# Minibinder mutants against regulatory protein RecX

The target is regulatory protein RecX from Veillonellaceae.

Target sequence: MDYREAYEKALQLLNVRFLSEGELKAKLRRRGVDDDVLKDVVAALEGEHFLDDQRLARDVYRYYARKGQYGHLYIVNRLRRRCLPVPEDVERPDEYALAGNLVKRKFSYRADEARKAARFLQYRGFSPSVIRDVLEDFTVH

Starting binder: MSEKEKKRAELIEEIIRLVKLIIRALKRLPHMGPDGDWEPTERKYLPDFIVRLMVRLEELIKELKEV

Computed backbone of the complex, before any changes:
């Protein structure tokens, strides 16, 4: 696939979904585009503003943060799956408040539920220190 | 066919393909539903993408006029 064909295919892919640079590279490479052509196509698309990883990363981060159900680590993993950087200019979730609210709704604060609550919070991407602080409320009463 | 005629024909074909892509994107705008299980970024980006396609179209038209 030559440069012109790869460039036009890239526009077709971007018409379906706004992609990160890494996502677009993977899709074009799977279609047999050589690395030399791929580099030139991506450079052109960046210069023409068809790619904007920083903007996309901020939008994805804000999407998950506003859900009120995820810690920072979850969002970082979602960004990594999309070949996106971690944005520096976004408001991070208040993990202690969110984790506390989630646990309050789902668990009874019994000591025998502490491990289950820890796994739940870990899957949601809350930091180890936040999880530890929230679980201090799971003392034997 | 002269090199000038060849370049003109290539630009015209590229313009036609670009216009078809713009029309396809425009037809999607009124039918974009909510982002079910998807991140909501597609609705935000489709209008910007169409604008960028239109800028590219203007550049190709300028190149065609210079041939």

All structures and binding effects here are predictions from modelled interfaces, not measurements.

## The loop and the start of the second helix

The first mutant is Glu39Ile/Leu53Ala. Binder Glu39, in the loop, forms salt bridges with target Arg17 and Arg82 and contacts Val60, Tyr63 and Tyr64; Leu53, in the second helix, packs against target Leu11 and Phe50. Predicted binding is sharply down. No reliable complex emerges, perhaps because both charge pairing and hydrophobic bulk are removed.

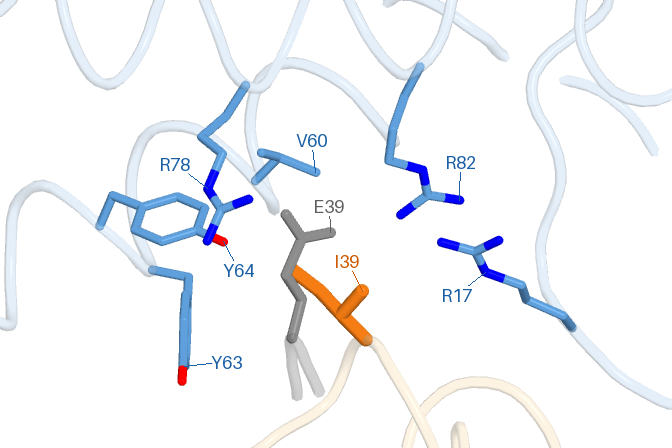
Glu39Ile near target Arg17, Tyr63 and Arg82, with the old side chain gray, the new one orange and target residues blue. Each close-up shows one of several predicted models, with close polar atoms joined by dashes; the text goes by what most predictions agree on, which may be fewer bonds.

Arg28Asn/Glu39Phe/Tyr45Met also changes first-helix Arg28, which hydrogen-bonds to the backbone of target Asn15, and second-helix Tyr45, which packs against target Phe18, Arg55 and Leu56 and hydrogen-bonds to Asp59. Introducing these replacements greatly lowers predicted affinity. The pose is uncertain, but none of the new side chains is likely to reproduce the old polar bonds.

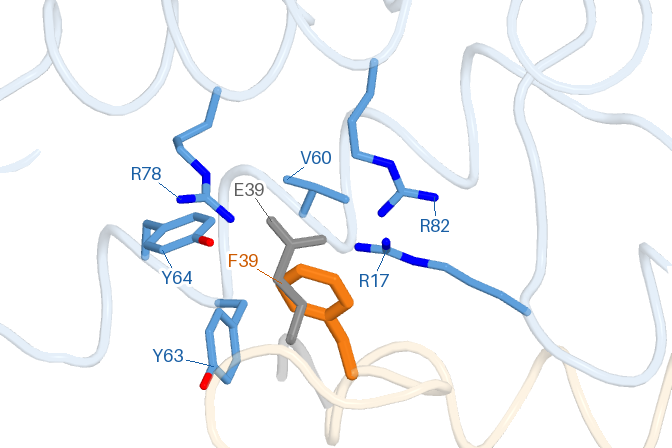
Glu39Phe near target Arg17, Tyr63 and Arg82.

Glu42Phe/Arg52Asn alters the second helix. Glu42 only grazes target Val16 and Arg17, while Arg52 lies against target His49 and Phe50 and hydrogen-bonds to the His49 backbone. This mutant outperforms the starting binder in predicted binding and becomes the baseline. Phe42 packs against target Asn15, Val16 and Arg17, and Asn52 keeps the arginine's contacts. Binder Glu39 shifts from target Tyr63 and Tyr64 to pack against Arg17, and binder Thr41 reaches target Val60. A ring covering underused surface is the likely benefit, although neither replacement is tested alone.

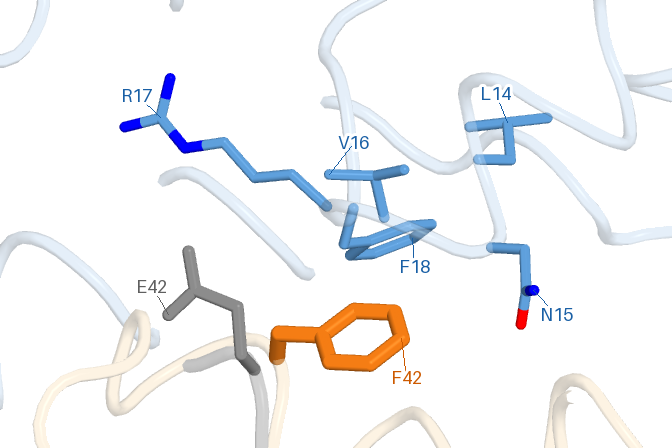
Glu42Phe beside target Asn15, Val16 and Arg17.

## The faces of the two helices

Arg28Leu/Tyr45Phe replaces the binder's hydrogen-bond donors to target Asn15 and Asp59. With this pair, predicted binding weakens greatly. No dependable pose results. Phenylalanine keeps the ring, so the missing hydroxyl, the missing arginine or both may be responsible.

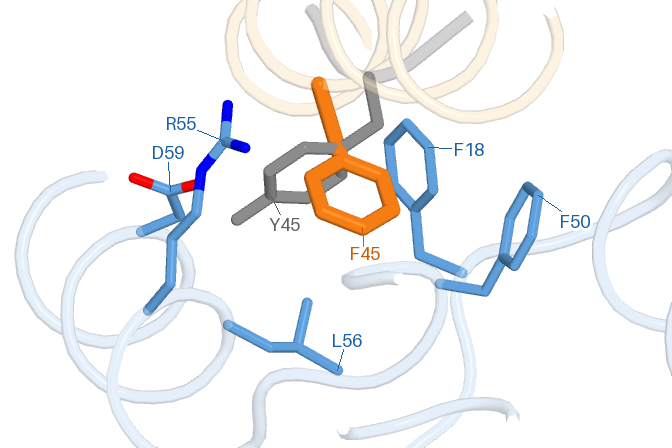
Tyr45Phe among target Phe18, Arg55, Leu56 and Asp59.

Tyr45Gln/Arg56Lys changes the same tyrosine and a second-helix arginine that only brushes target Tyr7 and Glu48. In the presence of both, modelled binding appears diminished. Lys56 packs against target Tyr7 and pairs with Glu48. Gln45 keeps target Phe18 and Asp59 but loses Arg55 and Leu56, and binder Lys44 loses its salt bridge to target Asp59. The lost ring packing may outweigh the new charge pair.

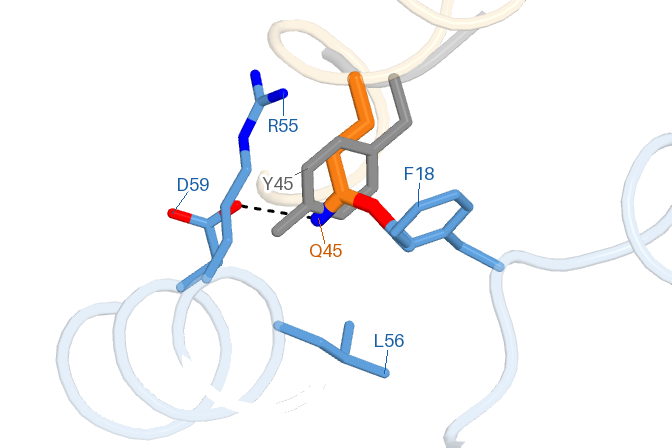
Tyr45Gln among target Phe18, Arg55, Leu56 and Asp59.

Arg28Glu/Phe49Val changes the donor to target Asn15 and a second-helix ring that sits against target Leu11, Leu14, Asn15 and Phe50. The prediction is that binding is far down. The complex cannot be placed reliably. Valine is probably too small for this hydrophobic patch, and glutamate cannot donate a hydrogen bond to a backbone carbonyl.

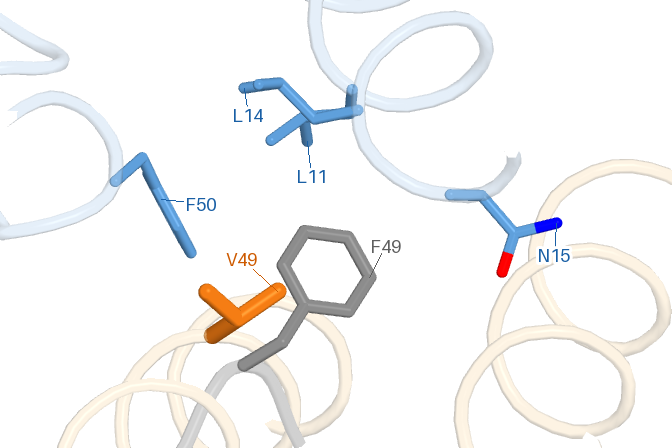
Phe49Val facing target Leu11, Leu14, Asn15 and Phe50.

In Glu14Met/Arg24Asn/Leu46Val, first-helix Glu14 starts near the like-charged target Glu8, while Arg24 in the first helix and Leu46 in the second just skim target Asn15. Introducing the set lowers predicted affinity. Met14 packs against target Arg4, Asn24 stays marginal, Val46 makes no lasting contact, and binder Glu39 stops packing against target Arg17. Removing an apparent repulsion is not enough, and the contacts do not clearly explain the decline.

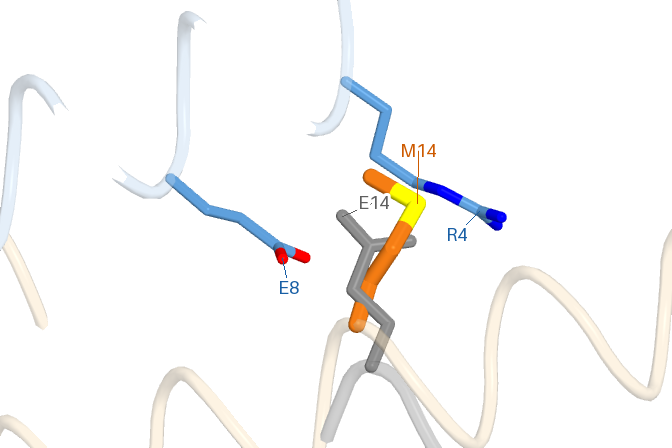
Glu14Met near target Arg4 and Glu8.

Leu21Asp/Arg28Val/Tyr45Glu revisits binder positions 28 and 45 and adds first-helix Leu21, which rests on target Leu11 and Asn15. This mutant falls far short of the baseline in predicted binding. Its pose is unresolved, but Asp21 would put a charge against a leucine, and Glu45 would face the negative target Asp59.

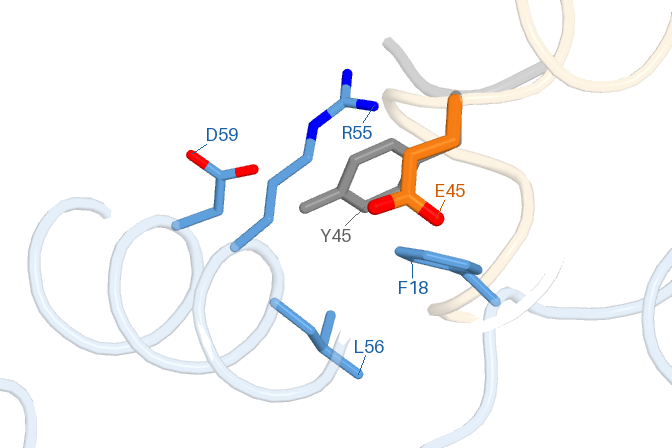
Tyr45Glu, overlaid on the earlier design's pose, with target Phe18, Arg55, Leu56 and Asp59.

Arg17His/Arg28Lys/Leu53Phe changes binder Arg17, a first-helix residue that pairs with target Glu8 near Arg4, along with the contacts of Arg28 to target Asn15 and Leu53 to target Leu11 and Phe50. With these replacements, predicted binding weakens sharply. No trustworthy pose is found. The shorter, mostly neutral histidine may lose the salt bridge, and Phe53 may crowd its site.

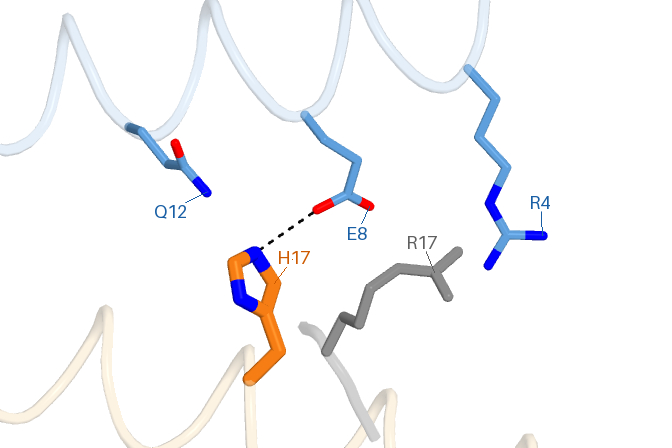
Arg17His near target Arg4, Glu8 and Gln12.

## Around the target's Arg17–Phe18 loop and Tyr63

Phe42Leu/Tyr45His changes the binder ring on target Asn15, Val16 and Arg17 and the one on target Phe18, Arg55, Leu56 and Asp59. In the presence of this pair, modelled binding appears reduced. Leu42 packs only against target Phe18, and His45 loses target Leu56 while keeping the other partners. Binder Trp38 takes over from Glu39 in packing against target Arg17. The smaller side chains probably cover this surface less well.

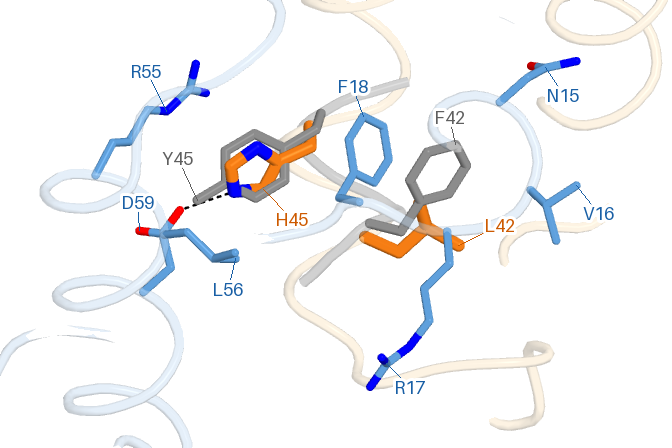
Phe42Leu/Tyr45His with target Asn15, Val16, Arg17, Phe18, Leu56 and Asp59.

Arg28Lys/Pro40Glu/Asn52Arg changes the donor to target Asn15, a proline that touches target Tyr63 at the start of the second helix, and the asparagine beside target His49 and Phe50. Predicted binding is up, and this mutant, which retains Phe42, becomes the baseline. Lys28 bonds to both the backbone and the side chain of target Asn15. Glu40 keeps target Tyr63 and gains a salt bridge to Arg66, which may also offset binder Lys44 now lying near that arginine. The restored Arg52 packs against target His49 and Phe50 without the backbone bond. The added polar bonds plausibly explain the gain, but the replacements cannot be credited separately.

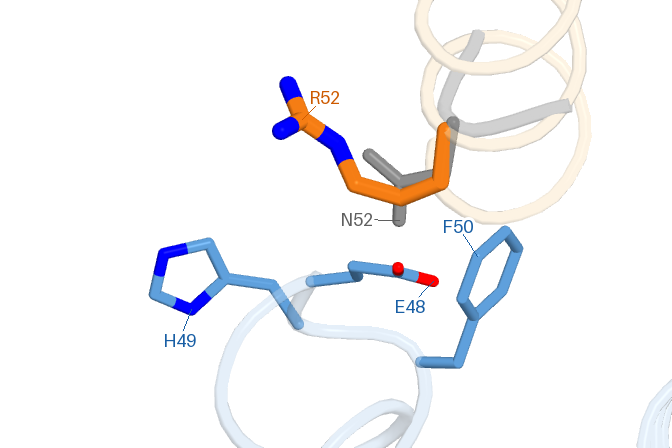
Asn52Arg beside target Glu48, His49 and Phe50.

Glu14Trp/Glu40Gln/Tyr45Gln replaces the glutamate near target Glu8, the glutamate paired with target Arg66, and the tyrosine, which now touches target Phe18 and bonds to the Phe50 backbone. Introducing them greatly lowers predicted affinity. Trp14 lies across target Arg4, Tyr7 and Glu8, but Gln40 disengages. Gln45 contacts target Phe18, Arg55 and Asp59, while binder Phe49 loses target Leu11. New contact at the edge apparently cannot make up for these losses.

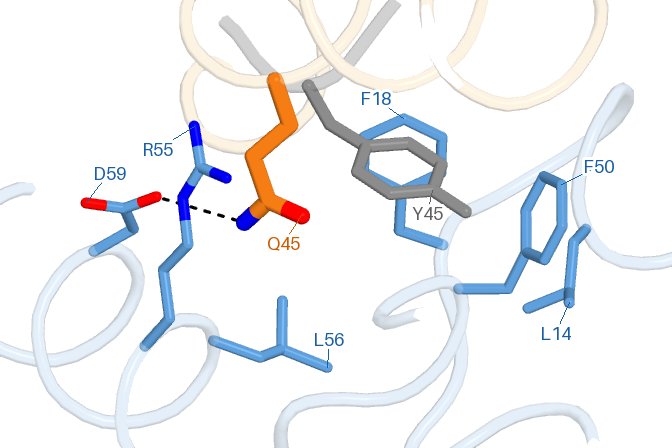
Tyr45Gln with target Phe18, Phe50, Arg55 and Asp59.

Glu14Lys/Thr41Asn reverses the charge near target Glu8 and replaces a second-helix threonine nestled against target Leu56, Asp59 and Val60. The mutant performs far below the baseline in predicted binding. No credible pose is obtained. Asparagine lacks threonine's methyl group and may suit this largely nonpolar site poorly, while Lys14 could be repelled by target Arg4.

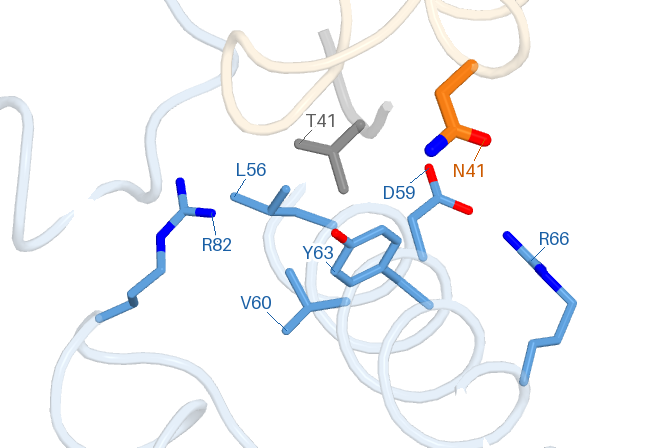
Thr41Asn, overlaid on the earlier design's pose, with target Leu56, Asp59 and Val60.

Glu39Asp/Tyr45Gln shortens the loop glutamate that packs and pairs with target Arg17, and replaces the tyrosine at target Phe18 and Phe50. With this pair, predicted binding weakens greatly. Asp39 makes no stable contact, suggesting that charge is of little use without reach. Gln45 again bonds to target Asp59, and binder Phe49 trades target Leu11 for Phe18. A new salt bridge from binder Glu14 to target Arg4 does not compensate.

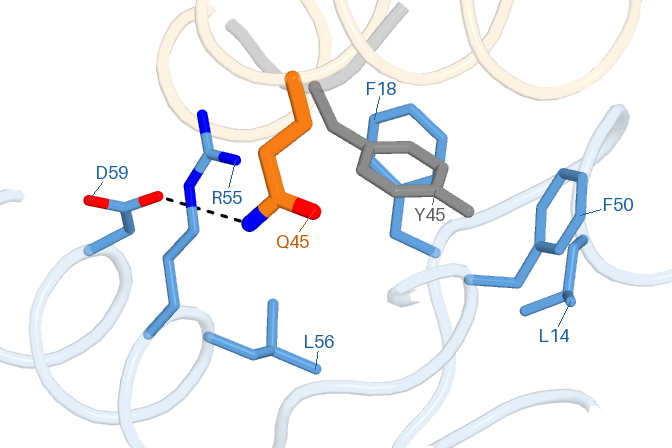
Tyr45Gln with target Leu14, Phe18, Phe50 and Asp59.

Glu14Trp/Tyr45Gln repeats the replacements near target Glu8 and Phe18 while leaving binder Glu40 intact. In their presence, modelled binding appears greatly diminished. Trp14 and Gln45 make the same contacts as before, binder Phe49 again leaves target Leu11, and binder Arg56 leaves target Tyr7. A large decline therefore does not require Glu40Gln. Every Gln45 mutant of this baseline loses the Phe49 contact with target Leu11, suggesting that tyrosine helps seat the second helix.

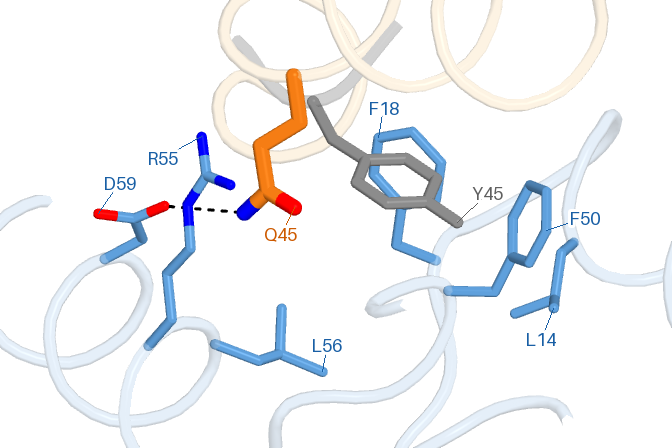
Tyr45Gln with target Phe18, Arg55, Leu56 and Asp59.

## The charged rim and the hydrophobic centre

Arg17Ser/Arg24Lys/Glu40Gln changes the binder's partners for target Glu8 and Arg66, plus an arginine that grazes target Gln12 and Asn15. The computed result is that binding is steeply down. Ser17 scarcely reaches target Glu8, Lys24 remains peripheral and Gln40 again disengages. Binder Thr41 also loses target Val60. Losing salt bridges at opposite ends of the interface is the likely cause.

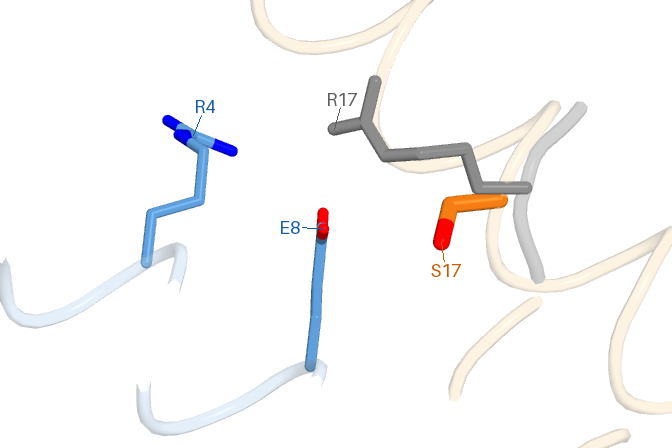
Arg17Ser near target Arg4 and Glu8.

Leu18Ile/Asp37Thr/Glu39Asp alters a first-helix leucine and a loop aspartate, neither in regular contact with the target, and the glutamate paired with target Arg17. Introducing the set sharply lowers predicted affinity. Ile18 only brushes target Leu11, Thr37 and Asp39 stay out of contact, and binder Arg56 loses its packing against target Tyr7. The short Asp39 is again a suspect, although the other replacements could disturb the binder's fold.

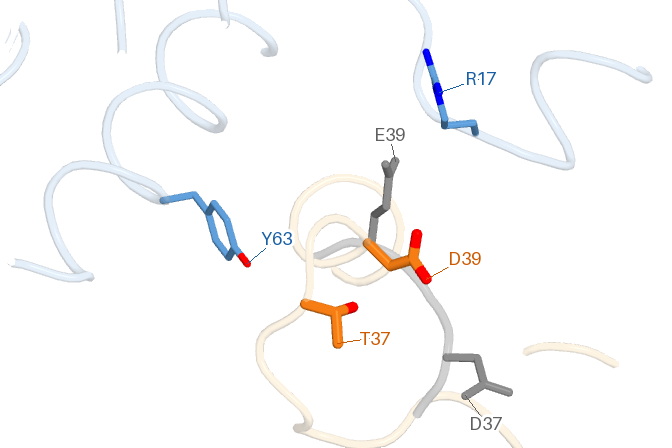
Asp37Thr/Glu39Asp with target Arg17 and Tyr63.

Phe49Lys/Leu53Phe changes the neighbouring binder residues that share target Leu11 and Phe50, with Phe49 also covering Leu14 and Asn15. This mutant greatly underperforms the baseline in predicted binding. No reliable complex forms in the model. Lysine would bury a charge in a hydrophobic patch, and Phe53 may again be too bulky.

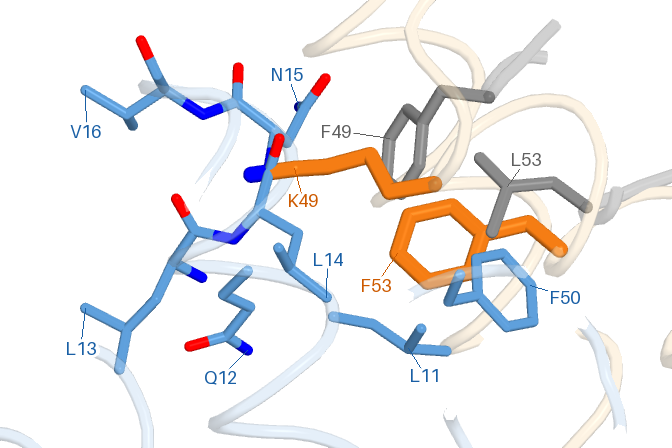
Phe49Lys/Leu53Phe, overlaid on the earlier design's pose, with target Leu11, Leu14, Asn15 and Phe50.

## What the RecX surface asks of a binder

The best design carries Arg28Lys/Pro40Glu/Glu42Phe, with position 52 back to arginine. Its interface is modelled with confidence, and its predicted binding is far better than that of the starting binder.

Final binder: MSEKEKKRAELIEEIIRLVKLIIRALKKLPHMGPDGDWEETFRKYLPDFIVRLMVRLEELIKELKEV

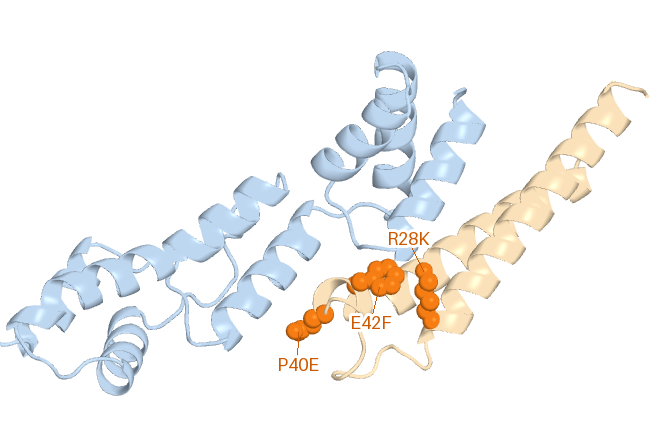
The final complex, with the target pale blue, the binder pale orange and side chains that differ from the start as orange spheres.

Because every mutant combines replacements, preferences at single positions are inferences. The predictions favor a hydrophobic centre, with binder Leu21, Phe49 and Leu53 covering target Leu11 and the latter two also meeting Phe50. Beside it, they favor phenylalanine at binder position 42 over target Asn15 to Arg17, tyrosine at 45 against target Phe18, and threonine at 41 against target Leu56 and Val60.

Around this centre, they favor charged side chains long enough to reach their partners: binder Arg17 for target Glu8, Glu39 for target Arg17, and Glu40 for target Arg66. Binder Lys44, Asp48 and Arg56 add pairs with target Asp59, Arg55 and Glu48, respectively. Position 28 suits a long, positive hydrogen-bond donor to target Asn15, while position 52 accommodates arginine or asparagine.

The predictions argue against placing charges in the hydrophobic centre, resizing binder Leu53, replacing the rings at 42, 45 or 49, and shortening or neutralizing the salt-bridge partners. They also give no support to removing binder Glu14 simply because it sits near a like charge.